The starting design was an antibody Fv set against a C-type cytochrome from unclassified Betaproteobacteria.

Target: MRQIGLIAVLAGLGWTPLVHAQAEAVLKKDGCLKCHSVSAEKDGPSYKSVATKYKGNKEAMGKLEGELKKGMVGDKKHAAFKGSDAELKQVVEYILSR

Starting design: VH: EVQLEQSGAELMKPGASVKISCKATGYTFTGFTMEWIKQRPGHSLEWIGEIEPEEGSAYYNEKVKGKVTFTADASSNTAYMQLSSLTSEDSAVYYCARISFDADYWGQGTTLTVSS VL: DIELTQSPATLSVTPGDSVSLSCRASQSVDFFLHWYQQKSHESPRLLIKYVSNLMSGIPSRFSGSGSGTDFTLSINSVETEDFGVYFCQQNDEYLYTFGGGTKLDIK

The two are predicted to dock like this:
């Protein structure tokens, strides 16, 4: 019996709004939403456009976590993520799921 | 080609309200934040705020609290800025702009004159 | 509010001269400093984002440098189309602010 469907359904029905709210709170607390939004392009790319760029890329989590921790995205300076590693993973998972 | 076309010049009395429009063409209107910027004669640029058109979420410069309201109409691809309780300090050119990480596009500006 | 102070207020030059325009912030803005150009009777346009990144279509004679509180826009060999007003702008802190501008005039 695959529990993936039940976990995904529970996450989709009961937990997805709470998980999103936690990640959104971290994004707000750390000032990310000054330059990014989920759906609109602004000073930085939208999180939807980031998720589209990395769709199907199994290395995207590690790449983005590393870049945000170091304060470098590709060859460009970016604000370094200041929160915990757990918060960083939570935020990157949220961004890539948009 | 991306274009932002603003409504025409306004001559207003103190205490009135005015609504300035910014019609967008050449791109997906709801995919970009719209900025509003004020420039008084002989002064620098002043950021008024921004709107995310899809959800209507607006962010304002605290100095314009209660004076300015942003709205957006996705069906007409038009953003609006309403100014209320006009004073002579509101006399300026007002720009809408789409400013993103890779490009910027500006309206032509709307001149507002408030005089008694 | 983060105050941005630009100097000089006006700079009169001959085409072919090289110039530097200063922008100083009242507190650090890290690298969140941008430059705009506004020609007479025109809307502003963005020249440089994040201190040194030229926008597409901006000539390479423009360059930016600095960090923290002290920033410079340089124009190597000014051309006649470069005359106008230059503004710095910060978006490190909410309530984005612009400098007072430097007017680049023909001598």
């Amino acid at each position: 019996m695959r529990q993936i469907g039940l976990i995904a359904v529970l996450a989709g029905l009961g937990w997805t709004p709470l998980v999103h709210a936690q990640a959104e709170a971290v994004l707000k607390k750390d000032g990310c939403l000054k330059c990014h939004s989920v759906s609109a392009e602004k000073d930085g790319p939208s999180y939807k456009s980031v998720a589209t760029k990395y769709k199907g890329n199994k290395e995207a989590m590690g790449k983005l976590e590393g870049e945000l921790k170091k304060g470098m995205v590709g060859d460009k300076k970016h604000a370094a993520f200041k929160g915990s590693d757990a918060e960083l993973k939570q935020v990157v998972e949220y961004i890539l799921s948009r | 080609e991306v274009q932002l076309e603003q409504s025409g010049a306004e001559l207003m009395k103190p205490g009135a309200s005015v609504k300035i429009s910014c019609k967008a063409t050449g791109y997906t209107f709801t995919g970009f934040t719209m900025e509003w910027i004020k420039q008084r004669p002989g002064h620098s640029l002043e950021w008024i705020g921004e709107i995310e058109p899809e959800e209507g979420s607006a962010y304002y410069n605290e100095k314009v609290k209660g004076k300015v309201t942003f709205t957006a109409d996705a069906s007409s691809n038009t953003a609006y800025m309403q100014l209320s309780s006009l004073t002579s300090e509101d006399s300026a050119v007002y720009y809408c702009a789409r400013i993103s990480f890779d490009a910027d596009y500006w309206g032509q500006g709307t001149t507002l004159t408030v005089s008694s | 509010d983060i105050e941005l102070t630009q100097s000089p207020a006006t700079l009169s030059v001959t085409p072919g001269d090289s110039v530097s325009l200063s922008c100083r912030a009242s507190q650090s803005v890290d690298f969140f400093l941008h430059w705009y150009q506004q020609k007479s009777h025109e809307s502003p346009r963005l020249l440089i984002k994040y201190v040194s990144n030229l926008m597409s279509g901006i000539p390479s004679r423009f360059s930016g440098s600095g960090s923290g509180t002290d920033f410079t826009l340089s124009i190597n060999s000014v051309e006649t189309e470069d005359f106008g007003v230059y503004f710095c702008q910060q978006n490190d802190e909410y309530l984005y602010t612009f400098g007072g501008g430097t007017k680049l005039d023909i001598k």

No binding was measured: the structures and outcomes described here are all computed predictions. Numbering is sequential along each chain, and residues not labelled heavy or light belong to the target.

The Fv sat mainly on the target loop from E41 to P45. Heavy G31 and T33 hydrogen-bonded to E41 backbone to backbone, heavy F32 lay against E41, heavy E50 formed a salt bridge with K42, and heavy F101 covered G44 and P45. D43 made a salt bridge with light K49 and hydrogen bonds with light Y50 and N91. On the flanks, light Y96 bonded to the backbone of helical K34, and light F31 rested on K77 and H78.

Light S52→D/Y94→W was expected to enhance affinity. Light 52 had no steady contact before or after. In CDR-L3, however, the tyrosine had only grazed K34, whereas tryptophan lay across both L33 and K34. Its broader ring probably suited their hydrocarbon surfaces, although the edits were not separated. This variant became the parent sequence.

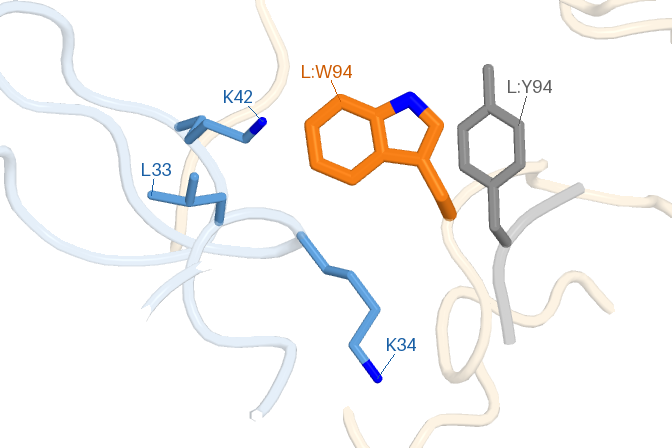
Light Y94→W beside target L33, K34 and K42, with the old side chain gray, the new one orange and target residues blue. These views use one predicted model apiece and draw its polar contacts as dashes; the text goes by what most predictions agree on, which may be fewer bonds.

With light F31→D/F32→Y, predicted affinity fell sharply. Light F31 had rested on K77 and H78, and light F32 had brushed A79. The variant could not be placed reliably, so losing the aromatic cover at light 31 is only a possible cause.

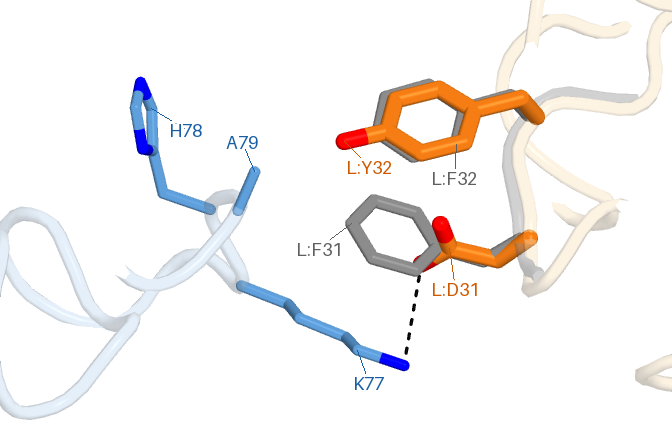
Light F31→D/F32→Y near target K77, H78 and A79.

Predicted affinity was lower for heavy E54→N/light W94→H. The smaller histidine kept K34 but lost L33, and heavy 54 gave up both its charge and a faint contact with K48. Either loss could have mattered, and a new salt bridge from light D52 to K77 did not compensate.

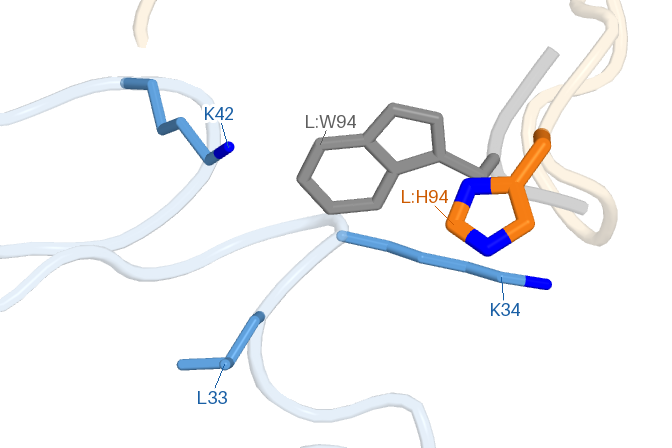
Light W94→H beside target L33, K34 and K42.

Heavy S100→W/light K49→R was predicted to be strongly deleterious. The CDR-H3 serine had just reached K42, and the framework lysine had paired with D43. No dependable binding geometry emerged; larger side chains may have crowded the central loop.

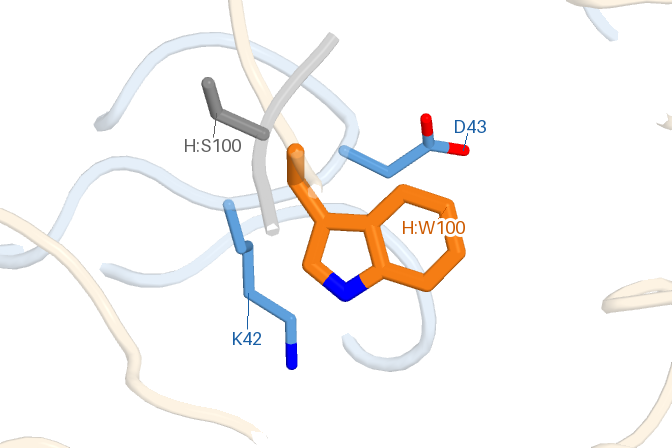
Heavy S100→W near target K42 and D43.

Heavy G31→D/T33→N was expected to reduce affinity greatly. Both CDR-H1 positions had bonded to the E41 backbone, and the variant's placement was too uncertain to show new contacts. An aspartate near E41 may have been repelled, or asparagine may have fitted K42 less well than threonine.

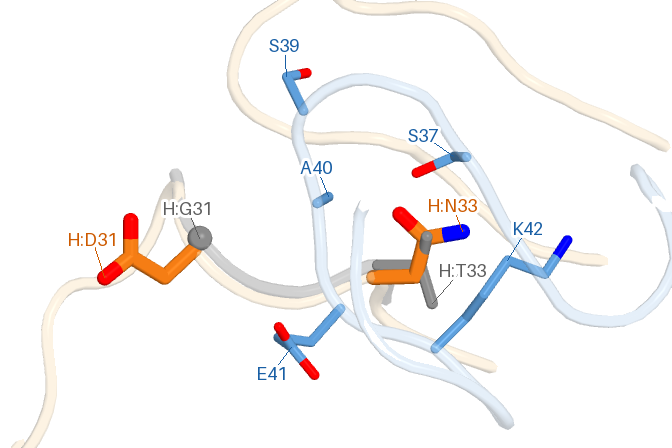
Heavy G31→D/T33→N near target S37, S39, A40, E41 and K42.

Heavy F32→W was predicted to be neutral. Either ring lay against E41, and the larger one found no new partner. The parent sequence kept its phenylalanine.

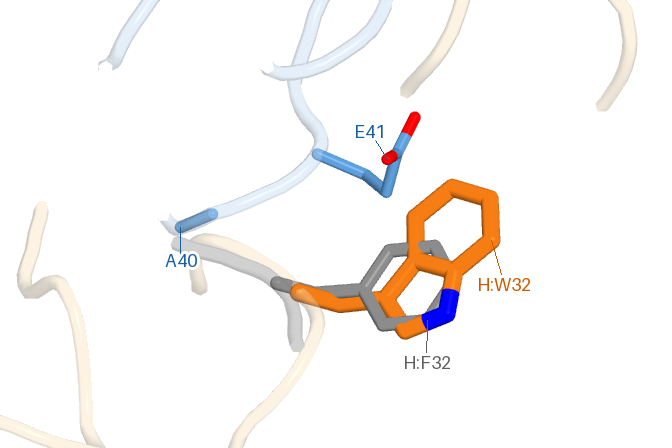
Heavy F32→W beside target A40 and E41.

Heavy T33→V left predicted affinity about the same. Valine, similar in shape to threonine, preserved the E41 backbone bond and the packing against K42, suggesting that the hydroxyl was dispensable. Heavy S100 also settled against E41, but the edit was not adopted at this point.

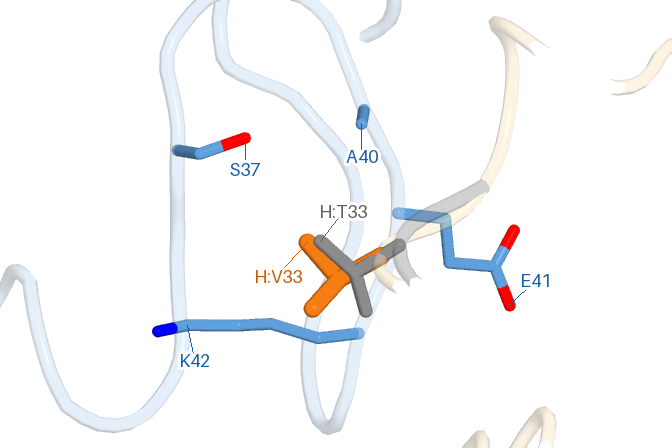
Heavy T33→V near target S37, A40, E41 and K42.

Predicted affinity rose with heavy F101→V/light F32→K/Y50→W. In the parent sequence's model, heavy F101 had lain against K76. Valine instead nestled against E41, G44 and P45, with backbone hydrogen bonds to E41 and K42, while heavy S100 gained a hydrogen bond and packing with E41. The smaller side chain plausibly let CDR-H3 approach the loop more closely.

Light W50 traded a hydrogen bond to D43 for packing against it, light K49 lost its salt bridge, and light K32 had no steady partner. The credit cannot be divided, and all three edits entered the parent sequence.

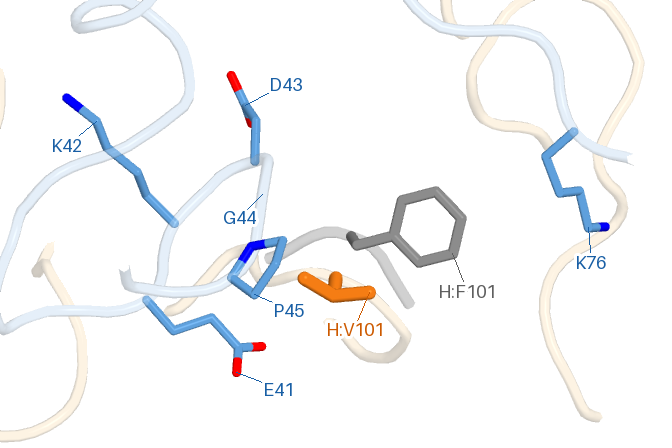
Heavy F101→V near target E41, K42, D43, G44, P45 and K76.

Heavy T33→V, made on this new background, was predicted to be beneficial and was carried forward. Its contacts with E41 and K42 were unchanged, so they do not explain the gain. A fully nonpolar side chain may have suited the K42 stem better once the neighbouring CDR-H3 had changed.

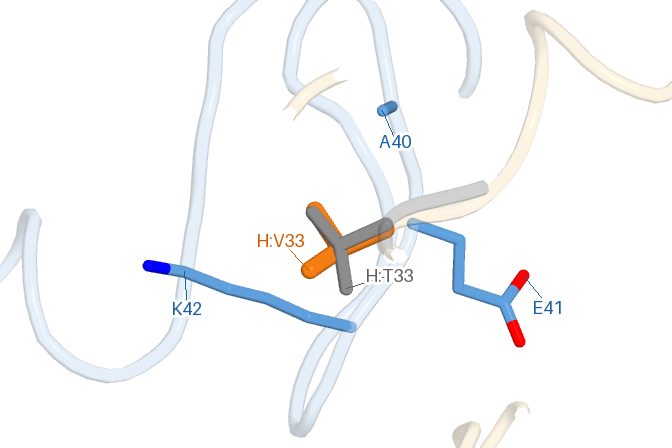
Heavy T33→V beside target A40, E41 and K42.

For heavy F32→L/V101→K/light W94→M, predicted affinity was far lower. The edits replaced two rings, one against E41 and one against L33 and K34, and put a long, charged side chain where valine had fitted the loop. The complex was not modelled with confidence, and no single edit can be blamed.

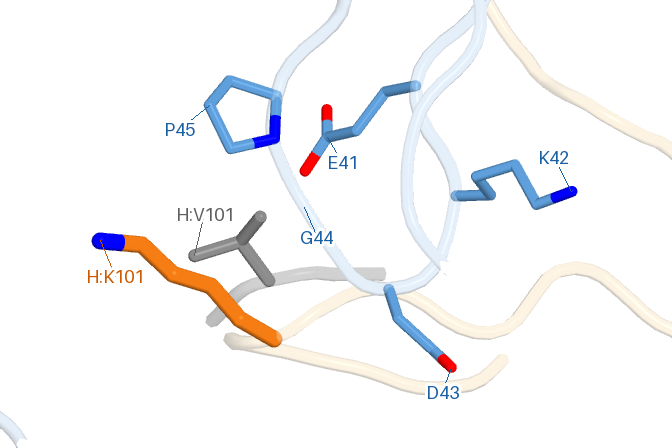
Heavy V101→K near target E41, K42, D43, G44 and P45.

Heavy V101→F/light W94→Y, a return to two starting residues, was expected to reduce affinity. Phenylalanine still reached K42, G44 and P45 but lost valine's contacts with E41, and heavy S100 lost its packing there too. Tyrosine made no steady contact in place of tryptophan's hold on L33 and K34. Light K49 regained its salt bridge with D43, which was evidently not enough.

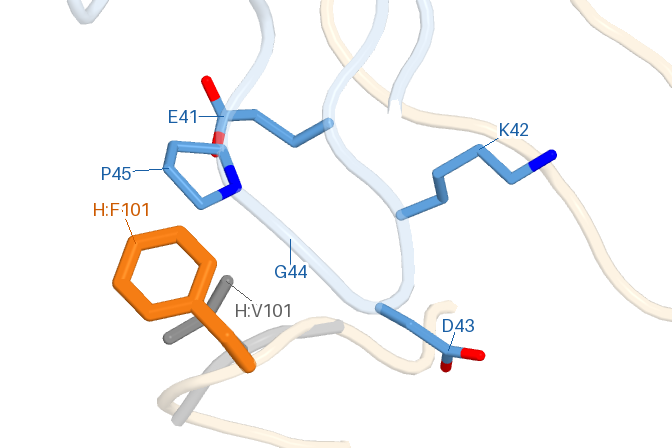
Heavy V101→F near target E41, K42, D43, G44 and P45.

Predicted affinity fell steeply with light K49→Y/D92→Y. Light K49 had been skimming D43, and light D92 had a hydrogen bond to K34 involving the backbone. With no trustworthy model of the variant, crowding by the rings and loss of charge both remain possible causes.

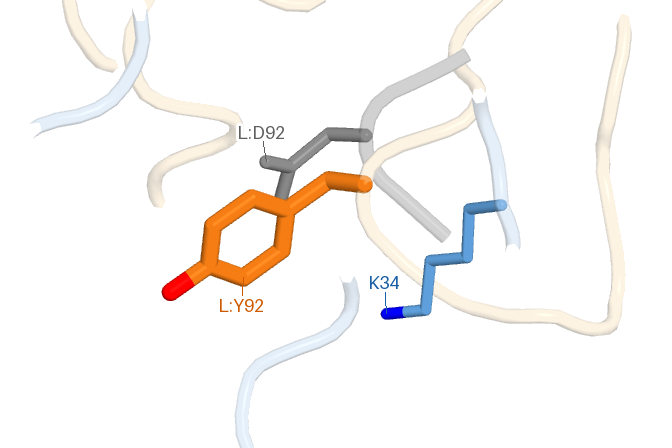
Light D92→Y near target K34.

Heavy G31→N/S100→G gave higher predicted affinity and became the parent sequence. Asparagine kept the backbone bond to E41, showing that heavy 31 could accommodate a side chain. Glycine only brushed E41 and K42, where serine had packed against E41. These contacts do not account for the gain, though extra room or flexibility in CDR-H3 might.

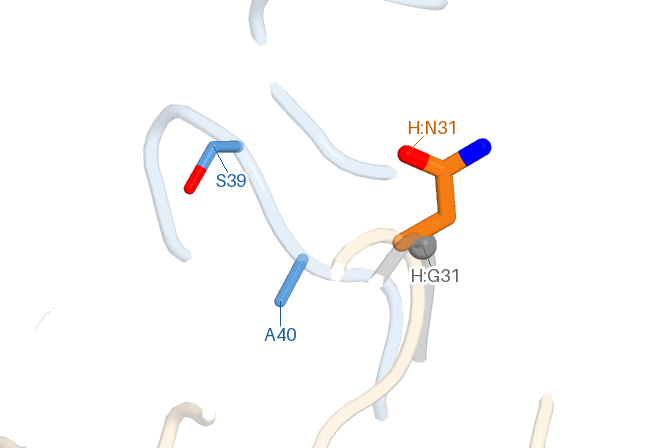
Heavy G31→N near target S39 and A40.

Light F31→M/N53→L was predicted to be deleterious. Phenylalanine had spanned K77, H78 and A79, whereas methionine missed K77, suggesting that a flat ring covered this loop better. Light 53 stayed marginal to K76. Elsewhere, heavy E54 lost a hydrogen bond to S39, and light K32 no longer sat close to the like-charged K34.

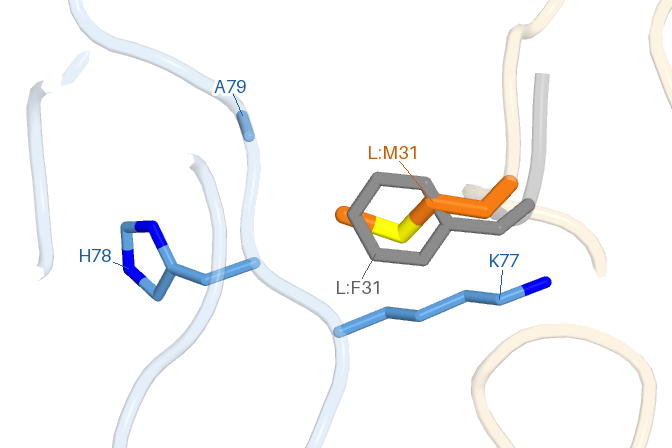
Light F31→M beside target K77, H78 and A79.

Heavy I99→T/G100→L/light E93→W was expected to reduce affinity substantially. None of these positions had more than glancing contacts, and none gained a firm one. The losses appeared elsewhere: heavy E52 with A40, heavy E54 with S39, and the heavy V101 backbone bond with E41. Added bulk at heavy 100 may have displaced the loop, which would also fit the earlier tryptophan variant.

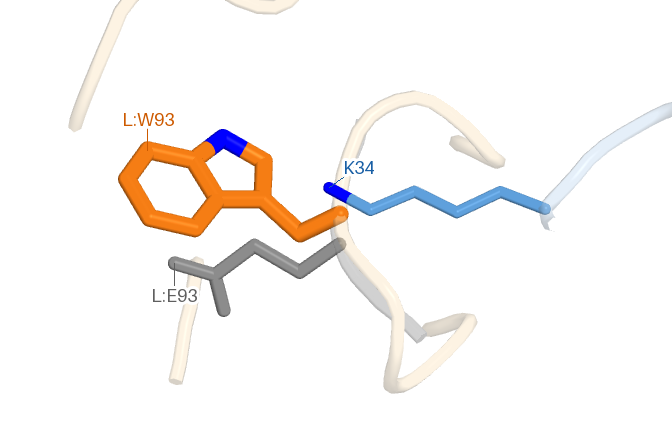
Light E93→W near target K34.

Light D92→G left predicted affinity essentially unchanged and was not kept. The hydrogen bond to K34 gave way to a faint contact, so neither that bond nor the negative charge appeared essential.

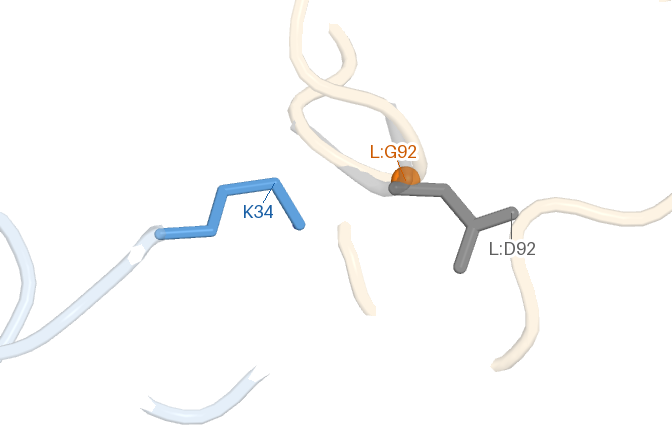
Light D92→G near target K34.

The best design overall carried heavy G31→N/T33→V/S100→G/F101→V and light F32→K/Y50→W/S52→D/Y94→W. Its predicted affinity was far higher than that of the starting design, with moderate confidence in the modelled interface.

Final design: VH: EVQLEQSGAELMKPGASVKISCKATGYTFTNFVMEWIKQRPGHSLEWIGEIEPEEGSAYYNEKVKGKVTFTADASSNTAYMQLSSLTSEDSAVYYCARIGVDADYWGQGTTLTVSS VL: DIELTQSPATLSVTPGDSVSLSCRASQSVDFKLHWYQQKSHESPRLLIKWVDNLMSGIPSRFSGSGSGTDFTLSINSVETEDFGVYFCQQNDEWLYTFGGGTKLDIK

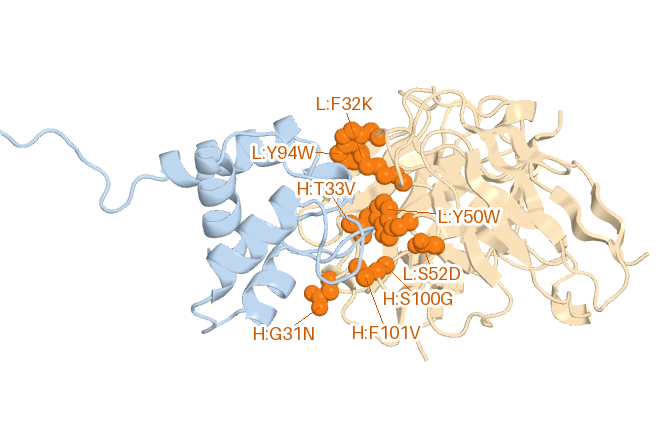
The whole final complex, with the target pale blue, the binder pale orange and side chains that differ from the start as orange spheres.

Against this target, the predictions favored a close fit to the E41–P45 loop. That meant backbone bonds to E41 from heavy 31, 33 and 101, compact nonpolar valines at heavy 33 and 101, a ring at heavy 32 and minimal bulk at heavy 100. Heavy E50 paired with K42, light K49, W50 and N91 surrounded D43, and heavy E52 and E54 bonded to S39, although none of these was tested alone. On the flanks, the predictions favored broad aromatics: tryptophan at light 94 over L33 and K34, supported by light Y96, and phenylalanine at light 31 over K77–A79.

The changes to avoid, all inferred from combined edits, were large residues at heavy 100 or 101, aspartate at heavy 31 together with asparagine at heavy 33, replacement of light K49, and loss of the favored rings at light 31 and 94.